# Reshaping a minibinder against a YdcF family protein

A phenylalanine near the N-terminus of this Bacillaceae YdcF family protein lies among helices that present both oily and charged side chains. That surface is the target for a 64-residue, three-helix minibinder.

Target sequence: MNPYDCITDFIYVDHPPEEADMIVIPGSDHLPLARKAAELFRNGFAARILVTGGQPANMQESEWTFLSRELRQLGVPDDALIKEDKALNTFENAVFAKKAADEKGIPYRRLLIPAKASHARRVLLTFQARFPADTECFIVSVPDRNGVTASNWMHSEAGIERTMLEVEKIGRYFKQEVSRWTAGTKPQK

Starting binder: MTRAFRRFMMRRYRRSPDIRLMFRLFQAEYNRRNGTDLSFRDFLRVAFILGLPSDEPAVAALLQ

In silico complex, binder last:
Amino acid sequence: MNPYDCITDFIYVDHPPEEADMIVIPGSDHLPLARKAAELFRNGFAARILVTGGQPANMQESEWTFLSRELRQLGVPDDALIKEDKALNTFENAVFAKKAADEKGIPYRRLLIPAKASHARRVLLTFQARFPADTECFIVSVPDRNGVTASNWMHSEAGIERTMLEVEKIGRYFKQEVSRWTAGTKPQK
Amino acid sequence: MTRAFRRFMMRRYRRSPDIRLMFRLFQAEYNRRNGTDLSFRDFLRVAFILGLPSDEPAVAALLQ
């Protein structure tokens, strides 16, 4: 085993999908997230898709509008979609997703969360931190922009940069958890 | 791959305490998985110089 396998295994979370109360898409302009969510929906893993995301400065519309348009084009009916159109970061994606679910009375014992491959651990940690301790979160990853994955991130400067940015953000936002894991308590896969 | 990884890390993340904290985690996990007791400095040498197969002589020397 080499040292970058430890980085890969930590950052690039990917779970087999499980039947869940809802699919939650973290806000993004990355269409493969919507495509994965539609696939999960079509295959019966959940009856609802909660789409998060407001309008970042670089977009002409909210991430909710952008992703939900793709979902509708893929055949997801409007009544399966739950709107969250204010979140501007991963923390807000989780907080506002829970708020939207509470307002609509949708249970969250199990969540399926499509995520860009390099973003996967931070999405998981963020959702675990904002949902009840007994909520099970399953990350279903898709390749990042330019095809960055667990198997190839170390082969390009772009993949290395993306992965190390995620490593840095986790070290910044989850310092206490990282210290516990360093002392021997493993993170939930 | 090793040259690019080392160059990027030396240039950008050398001064990041958040990166160093995470590499402490990776050091601990590496040592647990391999039954080694690498110091942080030696772990960084393995990570940054090598990205080599575990059977490479330079890696084997660090794992003694």

All structures and outcomes here are computed, and none is measured. Each variant applies one or two swaps to the running best, initially the starting binder, and is compared with it.

## 1. What happens with A4V and N34A?

The variant ranks about the same, and neither swap is kept. Binder position 4, in the first helix, has no steady contact as alanine or valine. Position 34, in the second helix, only grazes target M1 before and after, so little changes at either site.

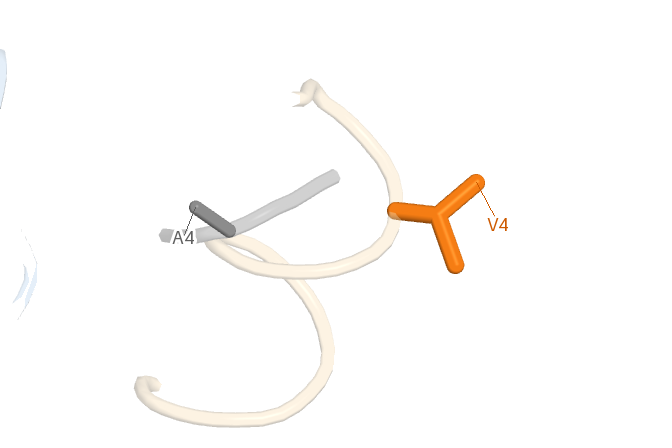
A4V with the old binder laid onto the new pose, old side chain gray and new orange; target residues, blue in close-ups, are too distant to appear. Here and below, any dashes link polar atoms that lie close in one sampled model; the text counts only contacts that most of the models share.

## 2. How does the pair M1V and F5Y fare?

It scores level with the running best and is set aside. The binder's first residue trades target Y4, M154 and H155 for S156. In the first helix, F5 lies against target I160 and M164, whereas the more polar tyrosine finds no steady partner. New contacts from binder L50 to target N2 and P3 may offset these losses.

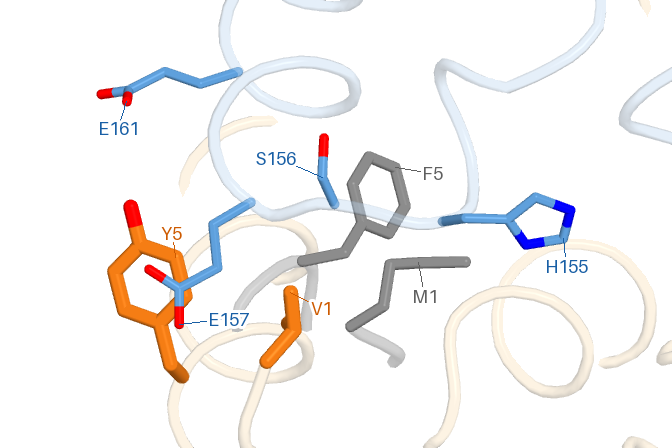
M1V and F5Y, with the old binder laid onto the new pose, near target H155, S156, E157 and E161.

## 3. What comes of S16N with N34L?

No real change is predicted, so the starting binder stays. In the loop after the binder's first helix, asparagine preserves serine's hydrogen bond to target E168 and also rests against it. Leucine at 34 makes fuller contact with target M1, while binder R33 loses its packing with target D9.

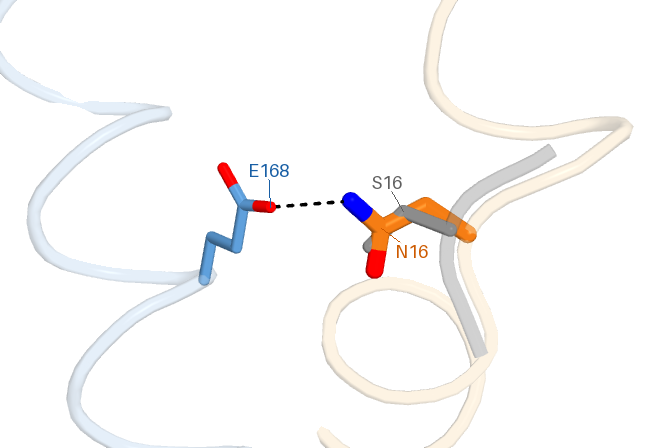
S16N beside target E168.

## 4. What does D18E do?

It leaves the ranking essentially unmoved and is not adopted. Binder D18, early in the second helix, forms salt bridges with target R172 and K175 but also sits near the like charge of E168. The longer glutamate remains near E168 and loses the bridges, and the contacts do not explain why this costs so little.

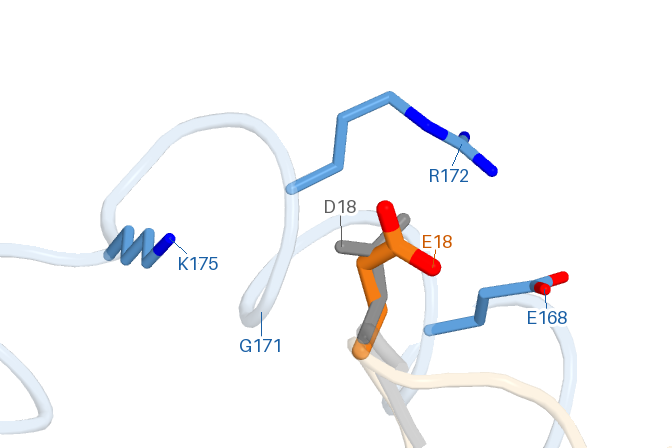
D18E among target E168, G171, R172 and K175.

## 5. Where do R12N and F43Y leave the design?

They leave it ranked about where it was, and both are dropped. Binder R12, in the first helix, only brushes target E161 and L165, and the shorter asparagine has no steady contact. In the third helix, tyrosine keeps phenylalanine's contact with target P3 and adds a hydrogen bond to its backbone, without a net benefit for the pair.

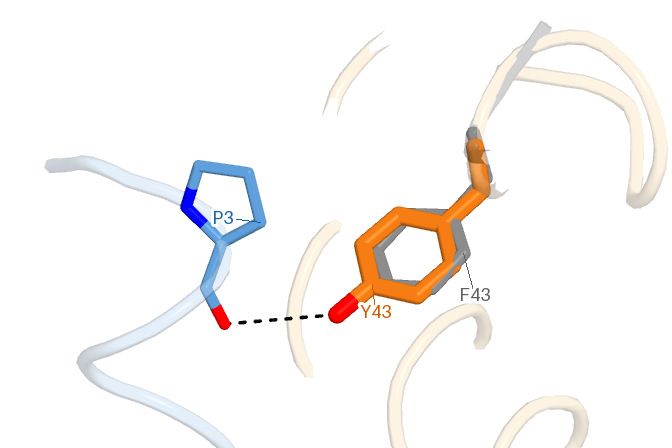
F43Y next to target P3.

## 6. What is the effect of A4M and V46W?

The result is a near tie, and the running best stands. Methionine at binder position 4 reaches target S156 and E157, which alanine does not. Tryptophan at 46, in the third helix, touches target N2 as well as valine's partner P3. Binder E29 meanwhile loses target C6, and the extra bulk brings no overall advantage.

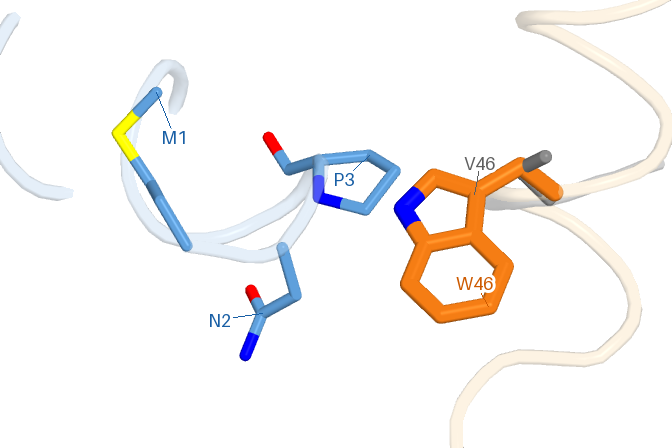
V46W near target M1, N2 and P3.

## 7. How do A47S and L52Y compare?

The variant scores about even and is not retained. Binder A47, in the third helix, rests against target P3, which serine merely skims. In the following loop, L52 has only a glancing contact with target N2, and tyrosine has no steady one. A new hydrogen bond from binder T2 to target E157 may compensate.

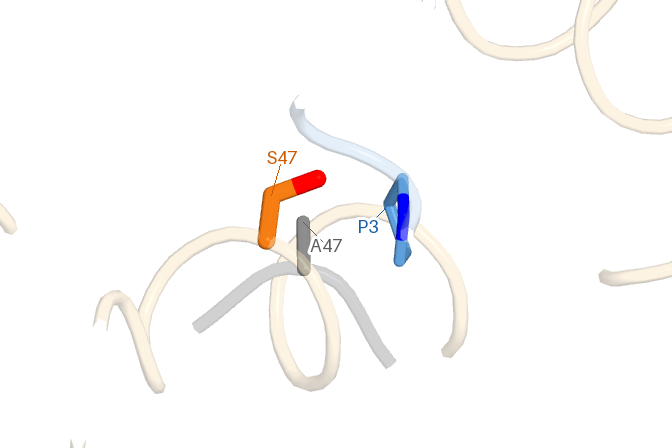
A47S beside target P3.

## 8. What follows from F26A?

A large predicted loss follows, and the swap is rejected. Binder F26 projects from the second helix into a hydrophobic patch formed by target C6, I7, F10 and V167. Alanine retains only a faint touch on C6. Removing the ring probably leaves a hollow in the middle of the interface, which a new hydrogen bond from the backbone of binder A47 to target Y4 does not make up for.

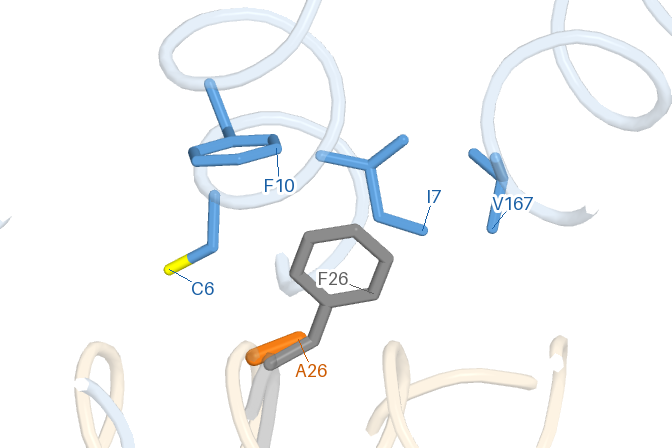
F26A with target C6, I7, F10 and V167.

## 9. And what of F23L?

It ranks much like the running best, which remains in place. Binder F23, a turn away from F26, touches target I7 and M164, while leucine makes no steady contact. This ring appears more dispensable than its neighbor, although leucine is also a gentler replacement than alanine.

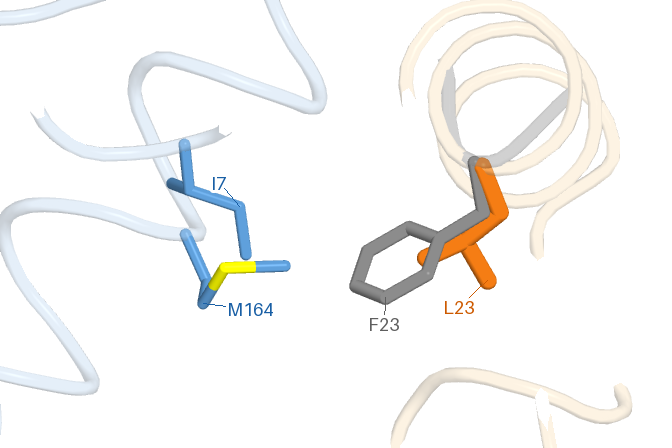
F23L near target I7 and M164.

## 10. What difference does Y13K make?

Very little is predicted, and tyrosine stays. Binder Y13, in the first helix, leans on target M164. Lysine gives up that contact and forms no steady salt bridge with the target's glutamates, suggesting that this position contributes little.

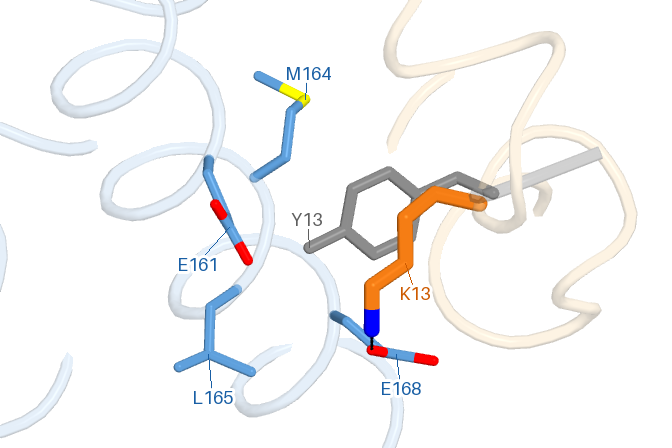
Y13K with target E161, M164, L165 and E168.

## 11. How does R12M turn out?

It scores above the starting binder and becomes the running best. Where arginine only brushes target E161 and L165, methionine settles against both and against M164. Binder M1 also gains target W153, and binder F5 gains H155 and S156. A flexible, nonpolar chain probably suits this methionine and leucine surface better than charged arginine or the short, polar asparagine of variant 5.

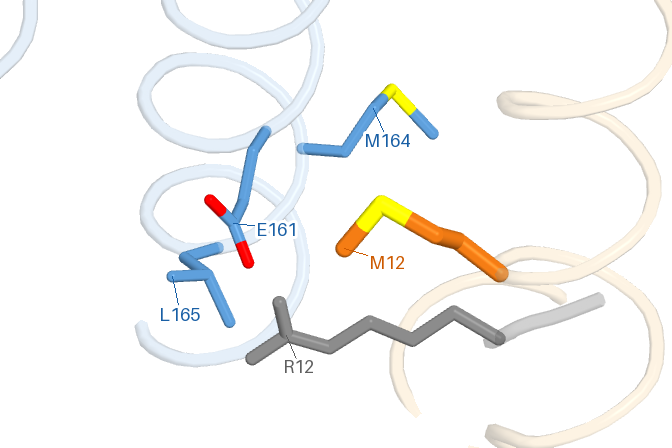
R12M against target E161, M164 and L165.

## 12. What happens when F5Q joins L25F?

The pair brings a predicted gain, and both swaps are carried forward. Glutamine at binder position 5 keeps target H155 and I160, gives up S156 and E157, and hydrogen-bonds to the H155 backbone. In the second helix, phenylalanine at 25 keeps target F10 and W181 and exchanges V178 for P187. Either the polar bond or the ring among aromatic neighbors could help, but this variant cannot separate them.

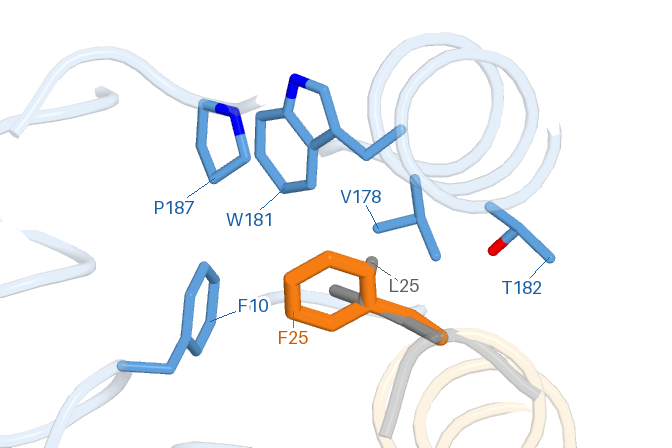
L25F with target F10, V178, W181, T182 and P187.

## 13. What do I19D and E29D do together?

They rank worse, so neither is kept. Binder I19, in the second helix, lies against target M164, V167 and E168, and aspartate retains only E168. Replacing a hydrophobic contact with an acid beside another acid is a plausible cause. However, the shorter D29 also largely withdraws from target C6 and may share the cost. New hydrogen bonds from binder R32 to the backbone of target W181 and T182 do not rescue the pair.

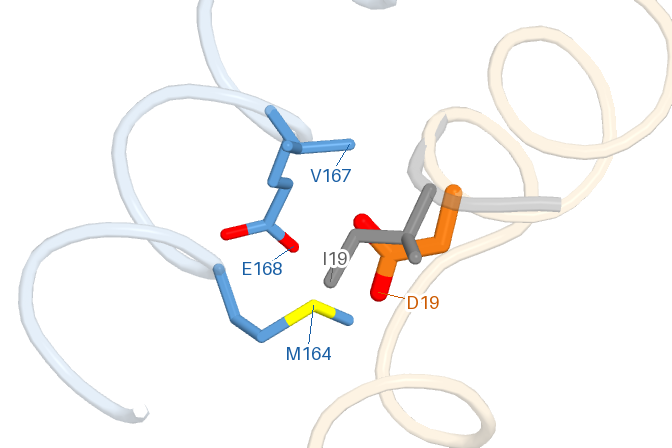
I19D near target M164, V167 and E168.

## 14. What is the outcome of A47M and I49G?

Together they are predicted to stabilize the complex, and both enter the running best. Methionine at binder position 47 keeps the backbone hydrogen bond to target Y4 and shifts its packing from P3 to Y4 and I7, suitable partners for a long nonpolar chain. Binder F43 gains target C6, and binder R33 gains D5 and D9. Loop position 49 has no steady contact either way, but glycine could help the chain adjust, so the credit stays with the pair.

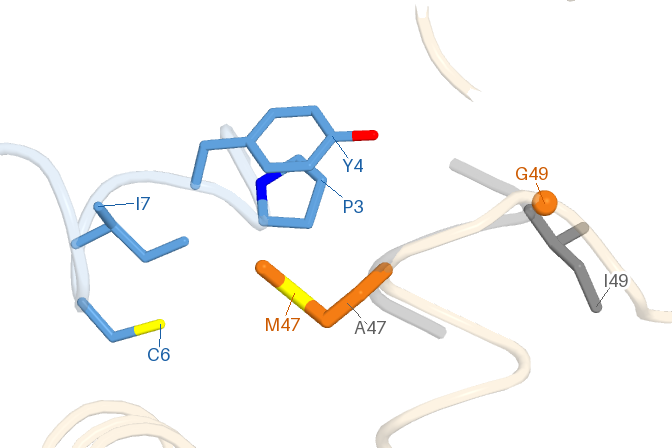
A47M and I49G with target P3, Y4, C6 and I7.

## 15. How does M10Q with F25L perform?

The ranking holds roughly steady, and the running best is unchanged. Binder position 10, in the first helix, has no steady contact as either residue. Restoring leucine at 25 recovers target V178 in place of P187 while keeping F10 and W181. Either hydrophobic side chain seems to serve, hinting that F5Q mattered in variant 12, though that swap is never tested alone.

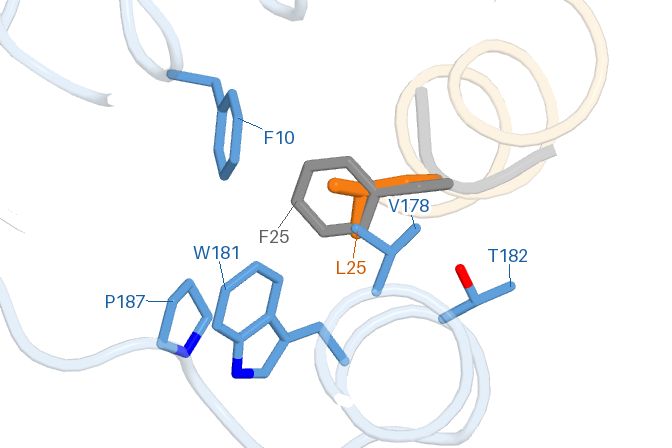
F25L with target F10, V178, W181, T182 and P187.

## 16. What results from M1A and R33M?

Neither a clear gain nor a clear loss is predicted, and the swaps are set aside. Alanine at the binder's tip keeps target Y4 but loses W153, M154 and I160. Methionine at 33, in the second helix, still touches target D5 and C6 but cannot form arginine's salt bridges to D5 and D9. Binder F23 regains target I7, though the contacts do not fully explain the tolerance.

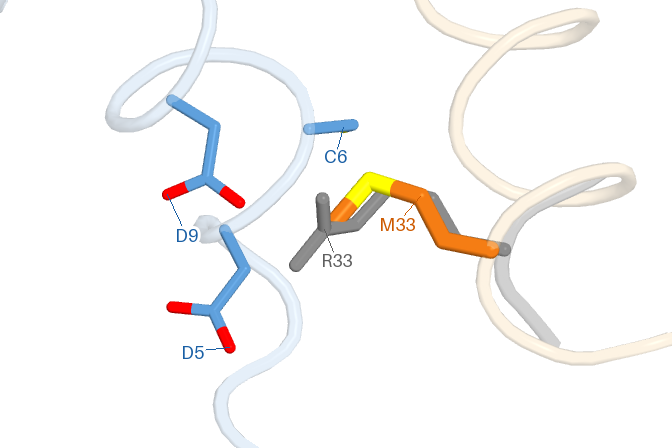
R33M beside target D5, C6 and D9.

## 17. Where do L21M and M47R lead?

The variant scores below the running best and is discarded. Methionine at binder position 21, in the second helix, keeps target K175 and V178 and adds G171. Arginine at 47 leaves target Y4 and I7, instead touching P3 and hydrogen-bonding to the backbone of N2 and P3. Lost hydrophobic packing is a likely cause, although the swaps are not separated, and binder Q5, Y30 and R33 also shed contacts.

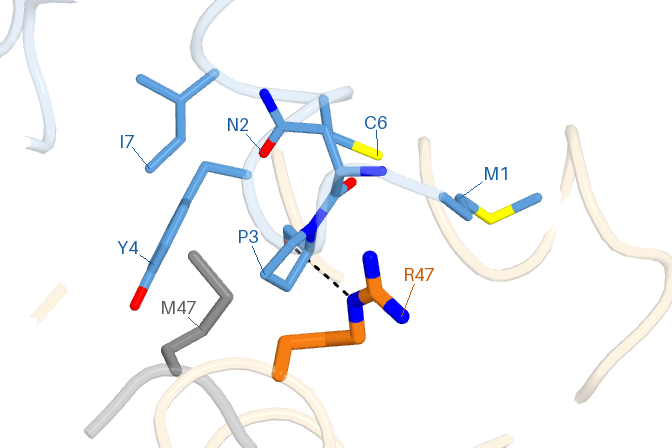
M47R near target M1, N2, P3, Y4, C6 and I7.

## Which design ranks highest overall?

Variant 14 does, carrying F5Q, R12M, L25F, A47M and I49G. It ranks far better than the starting binder, and its interface is predicted with confidence.

Final binder: MTRAQRRFMMRMYRRSPDIRLMFRFFQAEYNRRNGTDLSFRDFLRVMFGLGLPSDEPAVAALLQ

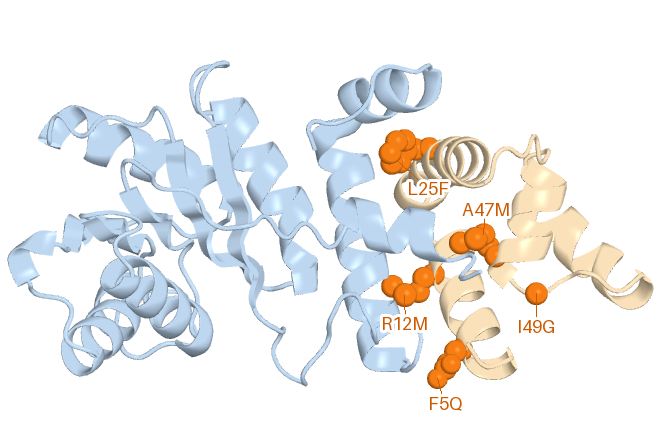
The final complex, with the target pale blue, the binder pale orange and the side chains that differ from the start as orange spheres.

## What does this target want from a binder?

The predictions favor a hydrophobic center, with a large side chain like binder F26 covering target C6, I7, F10 and V167. Binder M22 also contacts F10 and V167, but is never varied. Alongside it, position 25 accepts leucine or phenylalanine against target F10 and W181.

Around that center, the predictions favor methionine at binder position 12, against target E161, M164 and L165. Paired swaps also support isoleucine at 19, methionine at 47 against target Y4 and I7 (with glycine at 49), and glutamine at 5 bonding to the target's H155 backbone.

The main things to avoid are shrinking binder F26 to alanine and, less certainly, placing aspartate at 19 or arginine at 47. The salt bridges from binder D18 and R33 appear dispensable, and added hydrogen bonds alone do not assure a predicted gain. Well-placed nonpolar packing has the firmest support.